# An antibody Fv against the PpiC domain of SurA

The target is the PpiC domain of SurA from Shewanella sp., a periplasmic chaperone that assists outer membrane proteins. The site centres on a helical stretch, flanked by loops and the face of a sheet.

Target sequence: DVEYQIGHILIDVPNNPNSEQLEASSKRANAVLERLKSGEDFRRTAIASSSGPKALEGGIWDYMNINEMPTLFAEVINGAKKGDIIGPIKSGAGFHIIKIMD

Starting Fv sequence: VH: QVQLVQSGAEVKKPGSSVKVSCKASGYTFTDSTINWVRQAPGQGLEWMGRILINIGNTDYNGKFKGRVTITADKSTSTAYMELSSLRSEDTAVYYCARLSAVNPEFHYWGQGTLVTVSS VL: DIVMTQTPLSLPVTPGEPASISCRSSKSLLGSGGIILLYWYLQKPGQSPQLLIYQVSDRASGVPDRFSGSGSGTDFTLKISRVEAEDVGVYYCAQLQRLPLTFGGGTKVEIK

Computed backbone of the complex, before any changes:
């Protein structure tokens, strides 16, 4: 039974965003992604930029078996390798950036 | 164009097994999760299980625990679902489907395979 | 397991009139990060299901704007502003949030 750990960053959008608000959030998400890909520490970036759960704890979730995690994250793990940073993934809440920690 | 093409209809006796195939084309098979969903005549949709193609992990609906086996052959881009110890209530159309969460518009269903279980 | 309860089970409509279908989940579908994996499918007679609405409210490619989805938490609605003859079939909501994936019982929309 292999367990996985993910890091998660959410760059939120306002409720019922207009196209300018959505574009602004998209640009913020891409800027965050570029900082992470250039080597910025994931935990510090999550503390600084994430609106998601566990943001103040660096965005790092507990270890889980793949069948215990939300289907979105299981799919990300299927398509990626340890250390990969995936995103931005758009949703109604904003833009998600996911890192495969371990 | 993306396609999921399933094997043909089958007539089976109670107690036997059936193995339905699902061949994918038009996208990178290993990027996907293949789900199996069945629909008894006149009834709704019932999820049976899934396989994460790249890492090979399978998960099954507990309702079918012990009777369903899902596999995949990456070299032929084909997923399989085998249902054992067939009963008359297993008569249904069986679908394979890619139901992506990460790429939420990538939802593709096979054409369905009718499996009839009768004495 | 998250039970999806769909009402009504049968919905006869006059062409040109609106239709509304309710889907309720037994547990909140508000996932981590605010993603709600609530989907609507249409199964036309003799066909495989086809995606209409993803993530509560986003229309799939090619789906007319007379279809709209809304909701949050446990209560979700699919609306058809003006039903056309090609809209007949069985509509299913589904949650893809957690395993096992579960579907509503279906709503048969037919022309009366």
């Amino acid at each position: 039974d292999v367990e996985y750990q993910i890091g998660h960053i959410l760059i939120d959008v306002p409720n019922n965003p207009n196209s300018e608000q959505l574009e602004a959030s998209s640009k913020r998400a891409n800027a965050v992604l570029e900082r992470l890909k250039s080597g910025e520490d994931f935990r510090r970036t999550a503390i600084a930029s994430s609106s998601g759960p566990k943001a103040l704890e660096g965005g790092i979730w507990d270890y889980m078996n793949i069948n215990e995690m939300p289907t979105l994250f299981a799919e990300v793990i299927n398509g990626a390798k340890k250390g990969d940073i995936i995103g931005p993934i758009k949703s109604g809440a904003g833009f998600h950036i996911i890192k495969i920690m371990d | 164009q993306v396609q999921l093409v399933q094997s043909g209809a089958e007539v089976k006796k109670p107690g036997s097994s059936v193995k339905v195939s699902c061949k994918a084309s038009g996208y990178t098979f290993t990027d996907s999760t293949i789900n199996w969903v069945r629909q008894a005549p006149g009834q709704g949709l019932e999820w049976m299980g899934r396989i994460l193609i790249n890492i090979g992990n399978t998960d099954y609906n507990g309702k079918f625990k012990g009777r369903v086996t899902i596999t995949a052959d990456k070299s032929t881009s084909t997923a399989y679902m085998e249902l054992s110890s067939l009963r008359s209530e297993d008569t249904a159309v069986y679908y394979c489907a890619r139901l992506s969460a990460v790429n939420p518009e990538f939802h593709y269903w096979g054409q369905g395979t009718l499996v009839t279980v009768s004495s | 397991d998250i039970v999806m309860t769909q009402t009504p089970l049968s919905l006869p409509v006059t062409p040109g009139e609106p239709a509304s279908i309710s889907c309720r989940s037994s547990k909140s579908l508000l996932g981590s990060g605010g993603i709600i994996l609530l989907y609507w499918y249409l199964q036309k007679p003799g066909q495989s299901p086809q995606l209409l609405i993803y993530q509560v409210s986003d229309r799939a490619s090619g789906v007319p704007d007379r279809f709209s989805g809304s909701g949050s938490g446990t209560d979700f609605t699919l609306k058809i502003s003006r039903v056309e003859a090609e809209d007949v079939g069985v509509y299913y909501c589904a949650q893809l949030q957690r395993l096992p994936l579960t579907f509503g019982g279906g709503t048969k929309v037919e022309i009366k």

Every structure and binding outcome described here is a computational prediction, not a measurement. HC and LC mark the binder's heavy and light chains, and numbering runs sequentially along each chain, without an antibody numbering scheme.

The target's helical stretch runs from T71 to N78. In the starting model, CDR-L3 meets target T71, CDR-H3 meets target L72 and E75, and CDR-H1 and CDR-H2 converge on target N78. CDR-H2 also covers target loop residues I66 and N67, while CDR-L1 reaches target W61 in a loop and S91 and H96 on the strands.

## CDR-H2 and the end of the helix

HC I55 makes a backbone hydrogen bond to target N78. What does HC I55→K do?

It brings a large predicted loss, and the starting Fv remains the working design. The mutant cannot be placed reliably on the target, so there are no contacts to explain the result. Lysine offers the same backbone groups as isoleucine, which suggests that the side chain matters too.

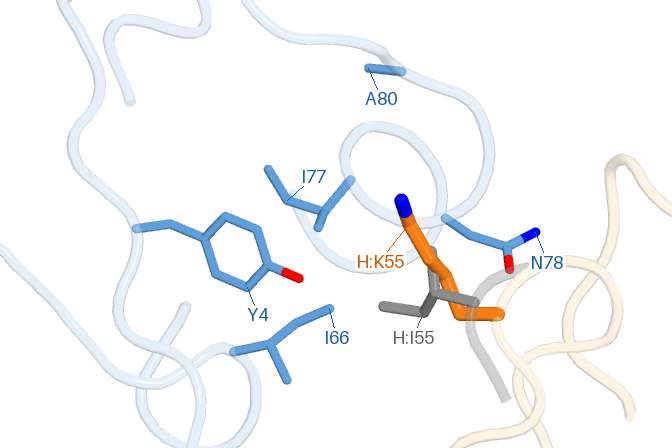
HC I55→K is shown with the old side chain in gray, the new one in orange, and target residues including I66, I77 and N78 in blue. These views use one predicted model apiece and draw its polar contacts as dashes; the text goes by what most predictions agree on, which may be fewer bonds.

HC N54 rests against target N78, hydrogen bonding to it through its own backbone and also bonding to the backbone of N78. How does HC N54→Y fare?

The design ranks far worse and is set aside. No dependable binding arrangement emerges. A plausible reading is that a bulky aromatic ring cannot reproduce the close polar fit of a small amide.

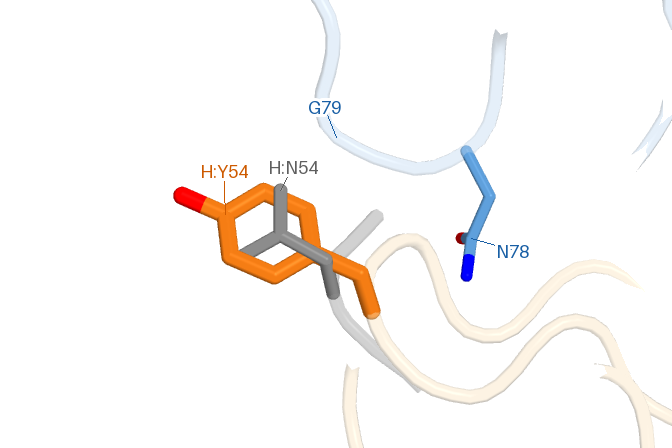
HC N54→Y is shown beside target N78 and G79.

HC N54→D puts a side chain of nearly the same shape into those contacts with target N78. What follows?

Again the predicted loss is large, so asparagine stays. The model finds no convincing complex. Since both tyrosine and aspartate lose, size alone is unlikely to be the explanation. Aspartate lacks the amide's hydrogen bond donor, and its negative charge may sit poorly near the backbone carbonyls at the end of a helix.

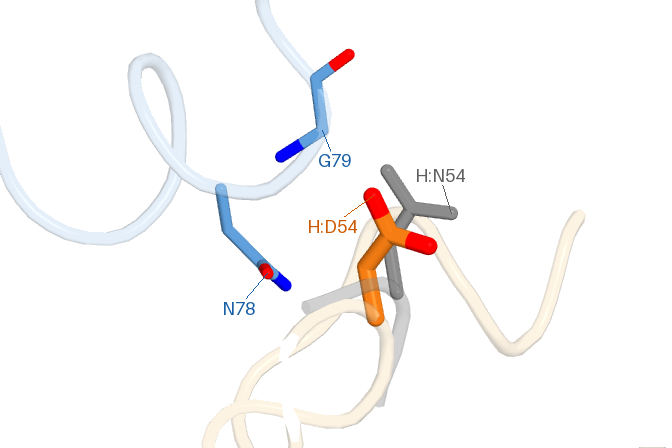
HC N54→D appears with target N78 and G79.

## CDR-L1 between helix and sheet

LC L37 only grazes target T71. What is the effect of LC L37→F?

This design is expected to be a much weaker binder and is dropped. Its placement is too uncertain to read contacts from. The rigid ring may crowd the helix or disturb neighbouring antibody loops, as a faint contact need not mean there is room to spare.

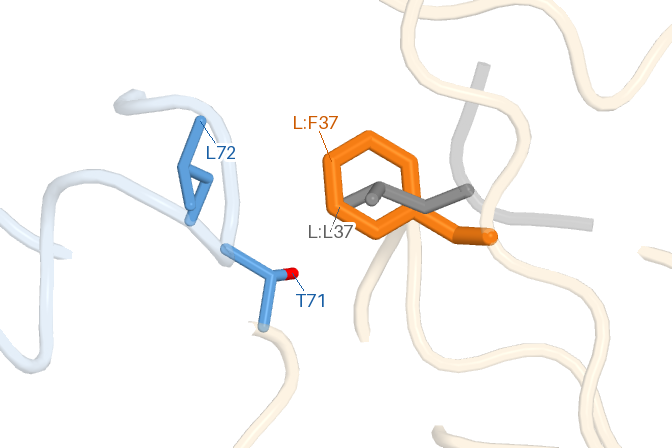
LC L37→F is drawn near target T71 and L72.

LC I35 lies against target S91 and H96. How does its isomer perform in LC I35→L?

It ranks worse, leaving the working design unchanged. Leucine keeps target H96 and exchanges S91 for F73, while HC T30 gains a backbone hydrogen bond to target N78. Moving the branch point seems to shift the packing without extending it, though the contacts do not fully explain the loss.

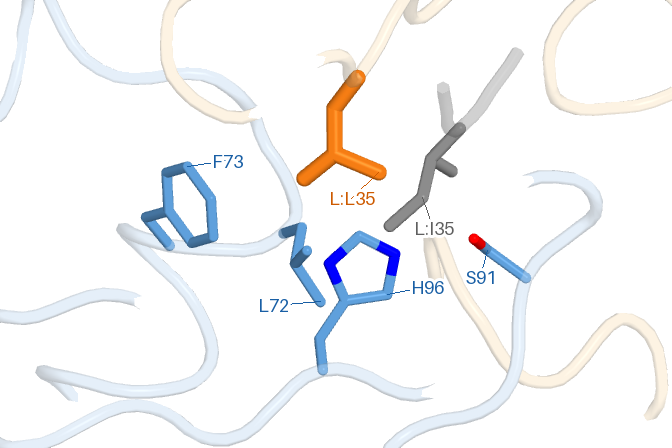
LC I35→L is shown among target L72, F73, S91 and H96.

What if the same isoleucine, touching target S91 and H96, becomes aromatic through LC I35→F?

The result is a predicted gain, and LC F35 enters the working design. The ring retains both contacts and adds target L72, F73 and I89. Elsewhere, HC T30 and D31 gain backbone hydrogen bonds to target N78, and HC I55 meets target I66. Phenylalanine probably has the reach and flat nonpolar surface to cover a hydrophobic patch between helix and sheet.

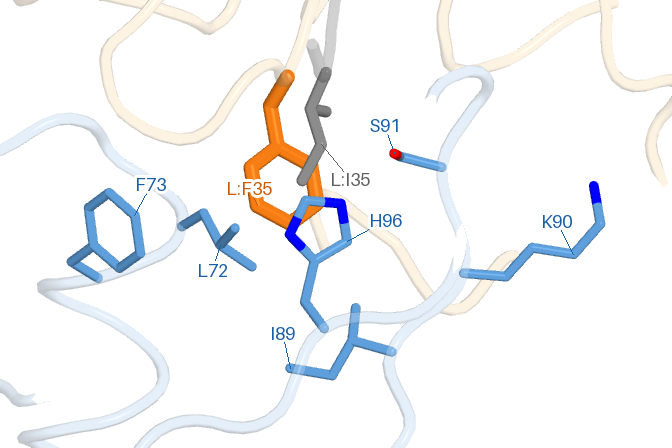
LC I35→F is shown with target L72, F73, I89, S91 and H96.

LC F35 now contacts target L72, F73, I89, S91 and H96. What happens when LC F35→Y adds a hydroxyl?

The design is expected to be a weaker binder, so phenylalanine is retained. Of those partners, tyrosine keeps only target L72. HC A101 loses its backbone hydrogen bond to target E75, and LC S32 loses its packing against target W61. New interactions appear, including a salt bridge from HC R98 to target E75 and backbone hydrogen bonds from HC T33 and I53 to target E75 and N78, respectively. The hydroxyl is probably hard to bury in this patch, forcing a rearrangement that the new bonds do not repay.

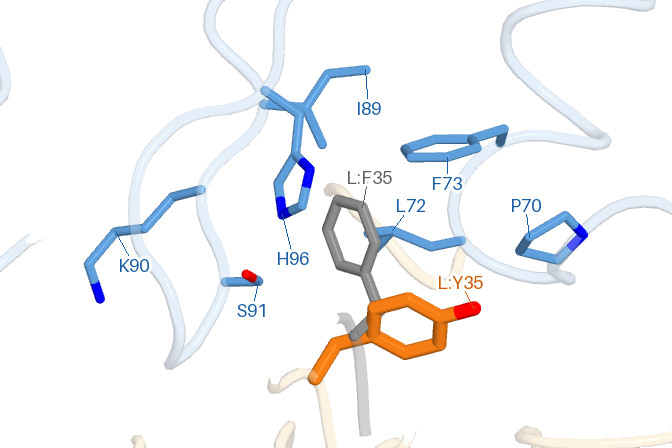
LC F35→Y appears among target P70, L72, F73, I89, S91 and H96.

## The light chain near the start of the helix

In the working design, LC L99 in CDR-L3 makes only glancing contact with target N67 and T71. How does LC L99→Y compare?

It ranks better and is carried forward. Tyrosine settles against target T71, and target N67 gains hydrogen bonds from HC R50 and the backbone of HC T58. In exchange, HC D31 loses its bond to target N78, and packing recedes between HC I55 and target I66 and between LC S32 and target W61. The larger side chain may fill space beside the helix and help seat CDR-H2 against the adjoining loop.

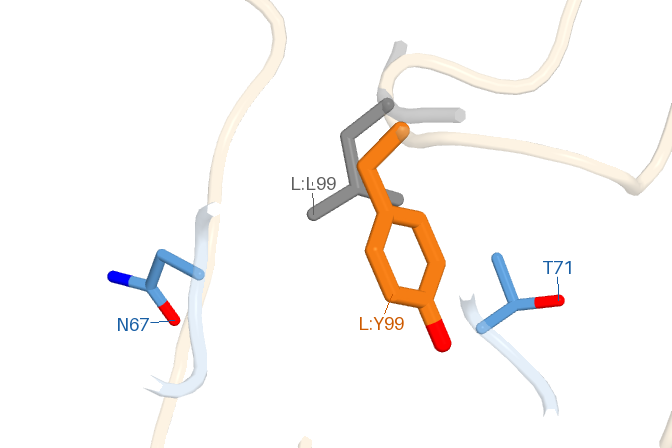
LC L99→Y is drawn with target N67 and T71.

LC S32 now just brushes target W61. What does LC S32→P change?

Predicted binding is about the same, and the working design keeps serine. Proline lies against target W61 and P70, and LC G33 gains a backbone hydrogen bond to target H96. Proline often pairs well with aromatic rings, but its backbone restraint may offset that benefit here.

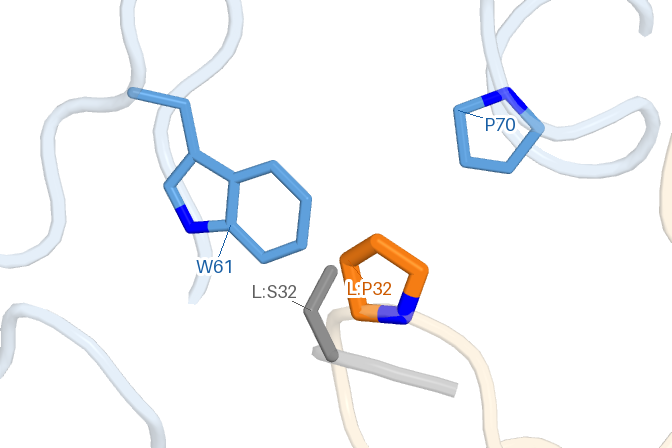
LC S32→P is shown beside target W61 and P70.

## CDR-H2 and CDR-L1 on either side of the helix

HC I55 still bonds to target N78 through its backbone. With LC F35 and Y99 in place, how does HC I55→K fare?

It ranks far worse than the working design and is discarded. This time the complex can be interpreted: lysine keeps the backbone bond and leans on target N78. LC S32 regains target W61, while HC V102 loses its packing against target E75. These modest shifts hardly explain so large a loss. Isoleucine may help shape the loop, or a charge may be unwelcome near target I66 and I77.

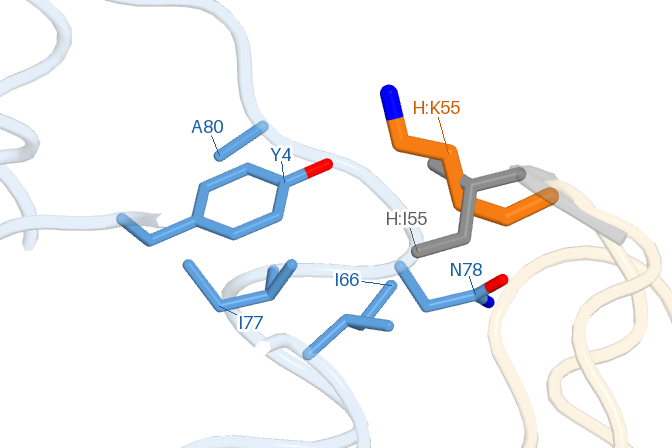
HC I55→K appears with target Y4, I66, I77 and N78.

LC F35 currently touches target L72, I89, S91 and H96. What comes of LC F35→P?

There is a predicted loss, and phenylalanine stays. Proline retains target L72, S91 and H96 but no longer reaches I89. Together with the isoleucine, leucine and tyrosine results, this suggests that the position prefers a large, flat and wholly nonpolar side chain.

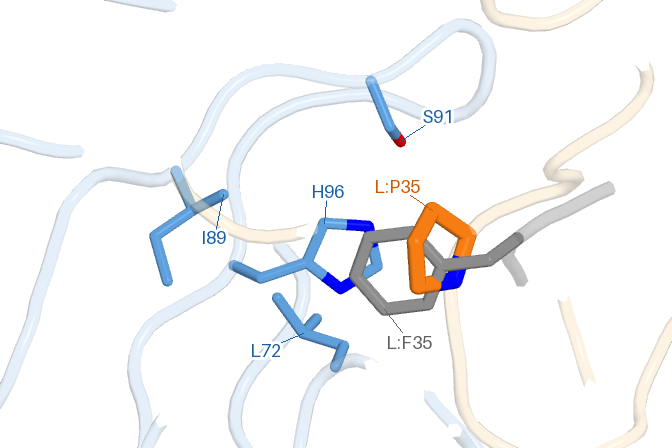
LC F35→P is shown among target L72, I89, S91 and H96.

HC R50 hydrogen bonds to target N67. How does another polar side chain perform in HC R50→Q?

A weaker binder is expected, so arginine is kept. Glutamine makes no consistent contact with the target, and HC T58 loses its backbone bond to target N67. Hydrogen bonds form from HC N57 to target N67 and from the LC G33 backbone to target H96, apparently without compensating. Arginine's length is probably needed to span the gap.

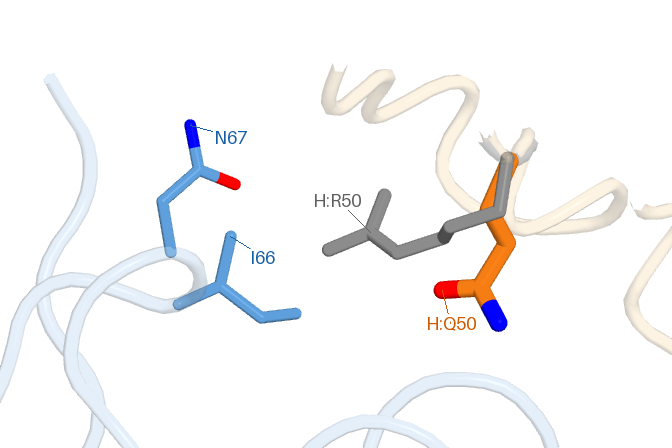
HC R50→Q is drawn near target I66 and N67.

## CDR-L1 and the face of the sheet

LC G34 is in marginal contact with target S91, A93 and H96. What does a methyl group contribute in LC G34→A?

The design ranks about level, and glycine remains. Alanine skims the same residues and target L10, while LC F35 trades target S91 for F73. The methyl seems to fit without burying enough surface to matter.

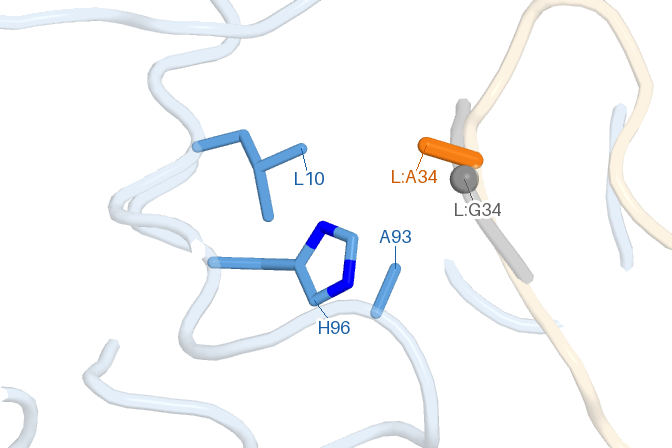
LC G34→A appears with target L10, A93 and H96.

LC S32 lightly touches target W61, and LC G33 only skirts target H8, P53, W61 and H96. What happens with LC S32→P and LC G33→W together?

The pair gives a predicted gain, and both mutations join the working design. Proline rests on target W61, while tryptophan spreads across target H8, W61, M64, P70 and F73. LC F35 gains target P70 and F73 and gives up S91. HC N57 loses its packing against target I66, and HC T58 its backbone bond to target N67.

Proline alone leaves the same working design essentially unchanged in rank, so tryptophan probably drives the gain by covering a largely hydrophobic surface that glycine leaves open. It is not tested alone, however, and may depend on the proline.

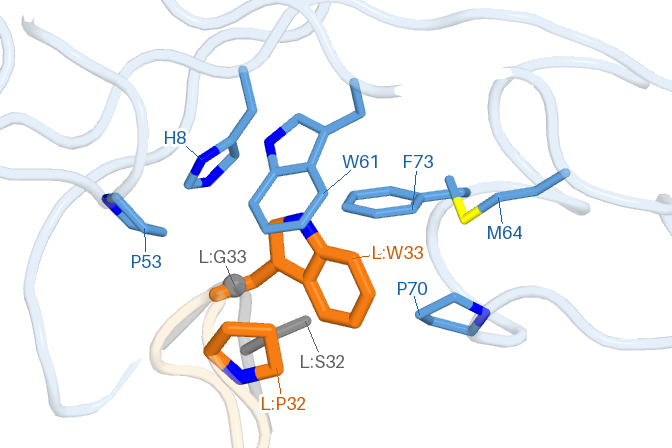
LC S32→P and LC G33→W are shown with target H8, W61, M64, P70 and F73.

## CDR-H3 and CDR-L3 along the helix

HC V102 sits against target E75 and I89, with a backbone hydrogen bond to E75. LC Q97 bonds to target T71, backbone to backbone. How do HC V102→T and LC Q97→E fare together?

The design ranks worse, and neither mutation is kept. Threonine touches target L72 and I89 but loses the interactions with E75, while glutamate preserves the bond to target T71. LC W33 exchanges target M64 and P70 for I6, and LC G34 loses a backbone bond to target S91. HC N57 and LC P32 gain packing on target I66 and P70, respectively. A hydroxyl in nonpolar surroundings could be responsible, but so could the added negative charge, and this design cannot separate them.

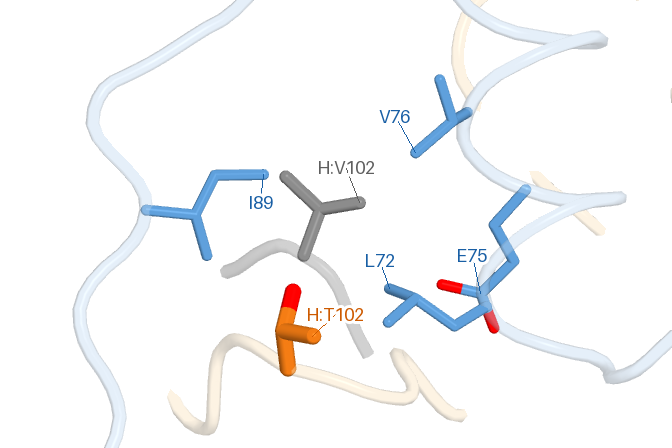
HC V102→T is drawn among target L72, E75, V76 and I89.

HC A101 contacts target L72 and bonds to target E75 through its backbone, while LC Y99 lies against target T71. What results from HC A101→Y combined with LC Y99→D?

The predicted loss is large, and the working design stands. The new tyrosine keeps alanine's interactions and adds target T71, which the aspartate scarcely reaches. Target N67 loses both its hydrogen bond from HC R50 and its contact with HC D59. LC W33 trades target M64 for I6, while HC L52 and LC P32 pick up target A74 and P70, respectively. Replacing an aromatic ring with a short acid may undermine this part of the interface, or the added bulk in CDR-H3 may displace the helix. Neither mutation can be blamed alone.

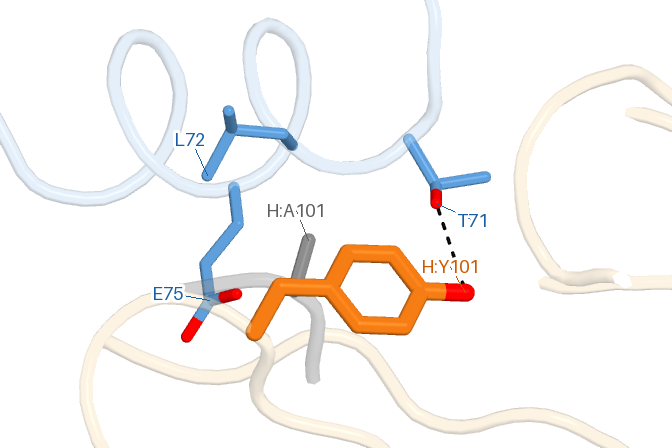
HC A101→Y appears beside target T71, L72 and E75.

## The whole interface

The best design overall carries LC S32→P, G33→W, I35→F and L99→Y, with an unchanged heavy chain. It ranks far better than the starting Fv, and its interface is predicted with confidence.

Final Fv sequence: VH: QVQLVQSGAEVKKPGSSVKVSCKASGYTFTDSTINWVRQAPGQGLEWMGRILINIGNTDYNGKFKGRVTITADKSTSTAYMELSSLRSEDTAVYYCARLSAVNPEFHYWGQGTLVTVSS VL: DIVMTQTPLSLPVTPGEPASISCRSSKSLLGPWGFILLYWYLQKPGQSPQLLIYQVSDRASGVPDRFSGSGSGTDFTLKISRVEAEDVGVYYCAQLQRYPLTFGGGTKVEIK

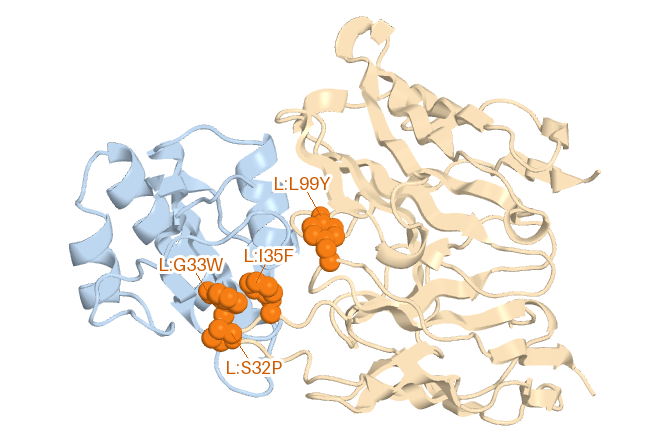
The final complex is shown with the target in pale blue, the binder in pale orange, and the side chains that differ from the start as orange spheres.

The predictions favor a binder that combines hydrogen bonds along the helix with aromatic packing beside it. Target N78 is held by HC N54 and the backbones of HC T30, S32 and I55, with HC L52 packed alongside. Target E75 bonds to HC S100 and the backbones of HC A101 and V102, and target T71 to the backbones of LC L96 and Q97. Among the side chains compared, the preferred ones are a small neutral amide at HC 54, a branched hydrophobic group at HC 55, and a long hydrogen bond donor at HC 50 to reach target N67.

For packing, the predictions favor phenylalanine at LC 35 against target P70, L72 and F73, tyrosine at LC 99 against target T71, and tryptophan at LC 33, accompanied by proline at LC 32, over the surface around target W61.

They disfavor lysine at HC 55, tyrosine or aspartate at HC 54, glutamine at HC 50, phenylalanine at LC 37, and a smaller or hydroxyl-bearing replacement for LC F35. They also count against HC T102 with LC E97, and HC Y101 with LC D99, though that evidence applies only to the pairs.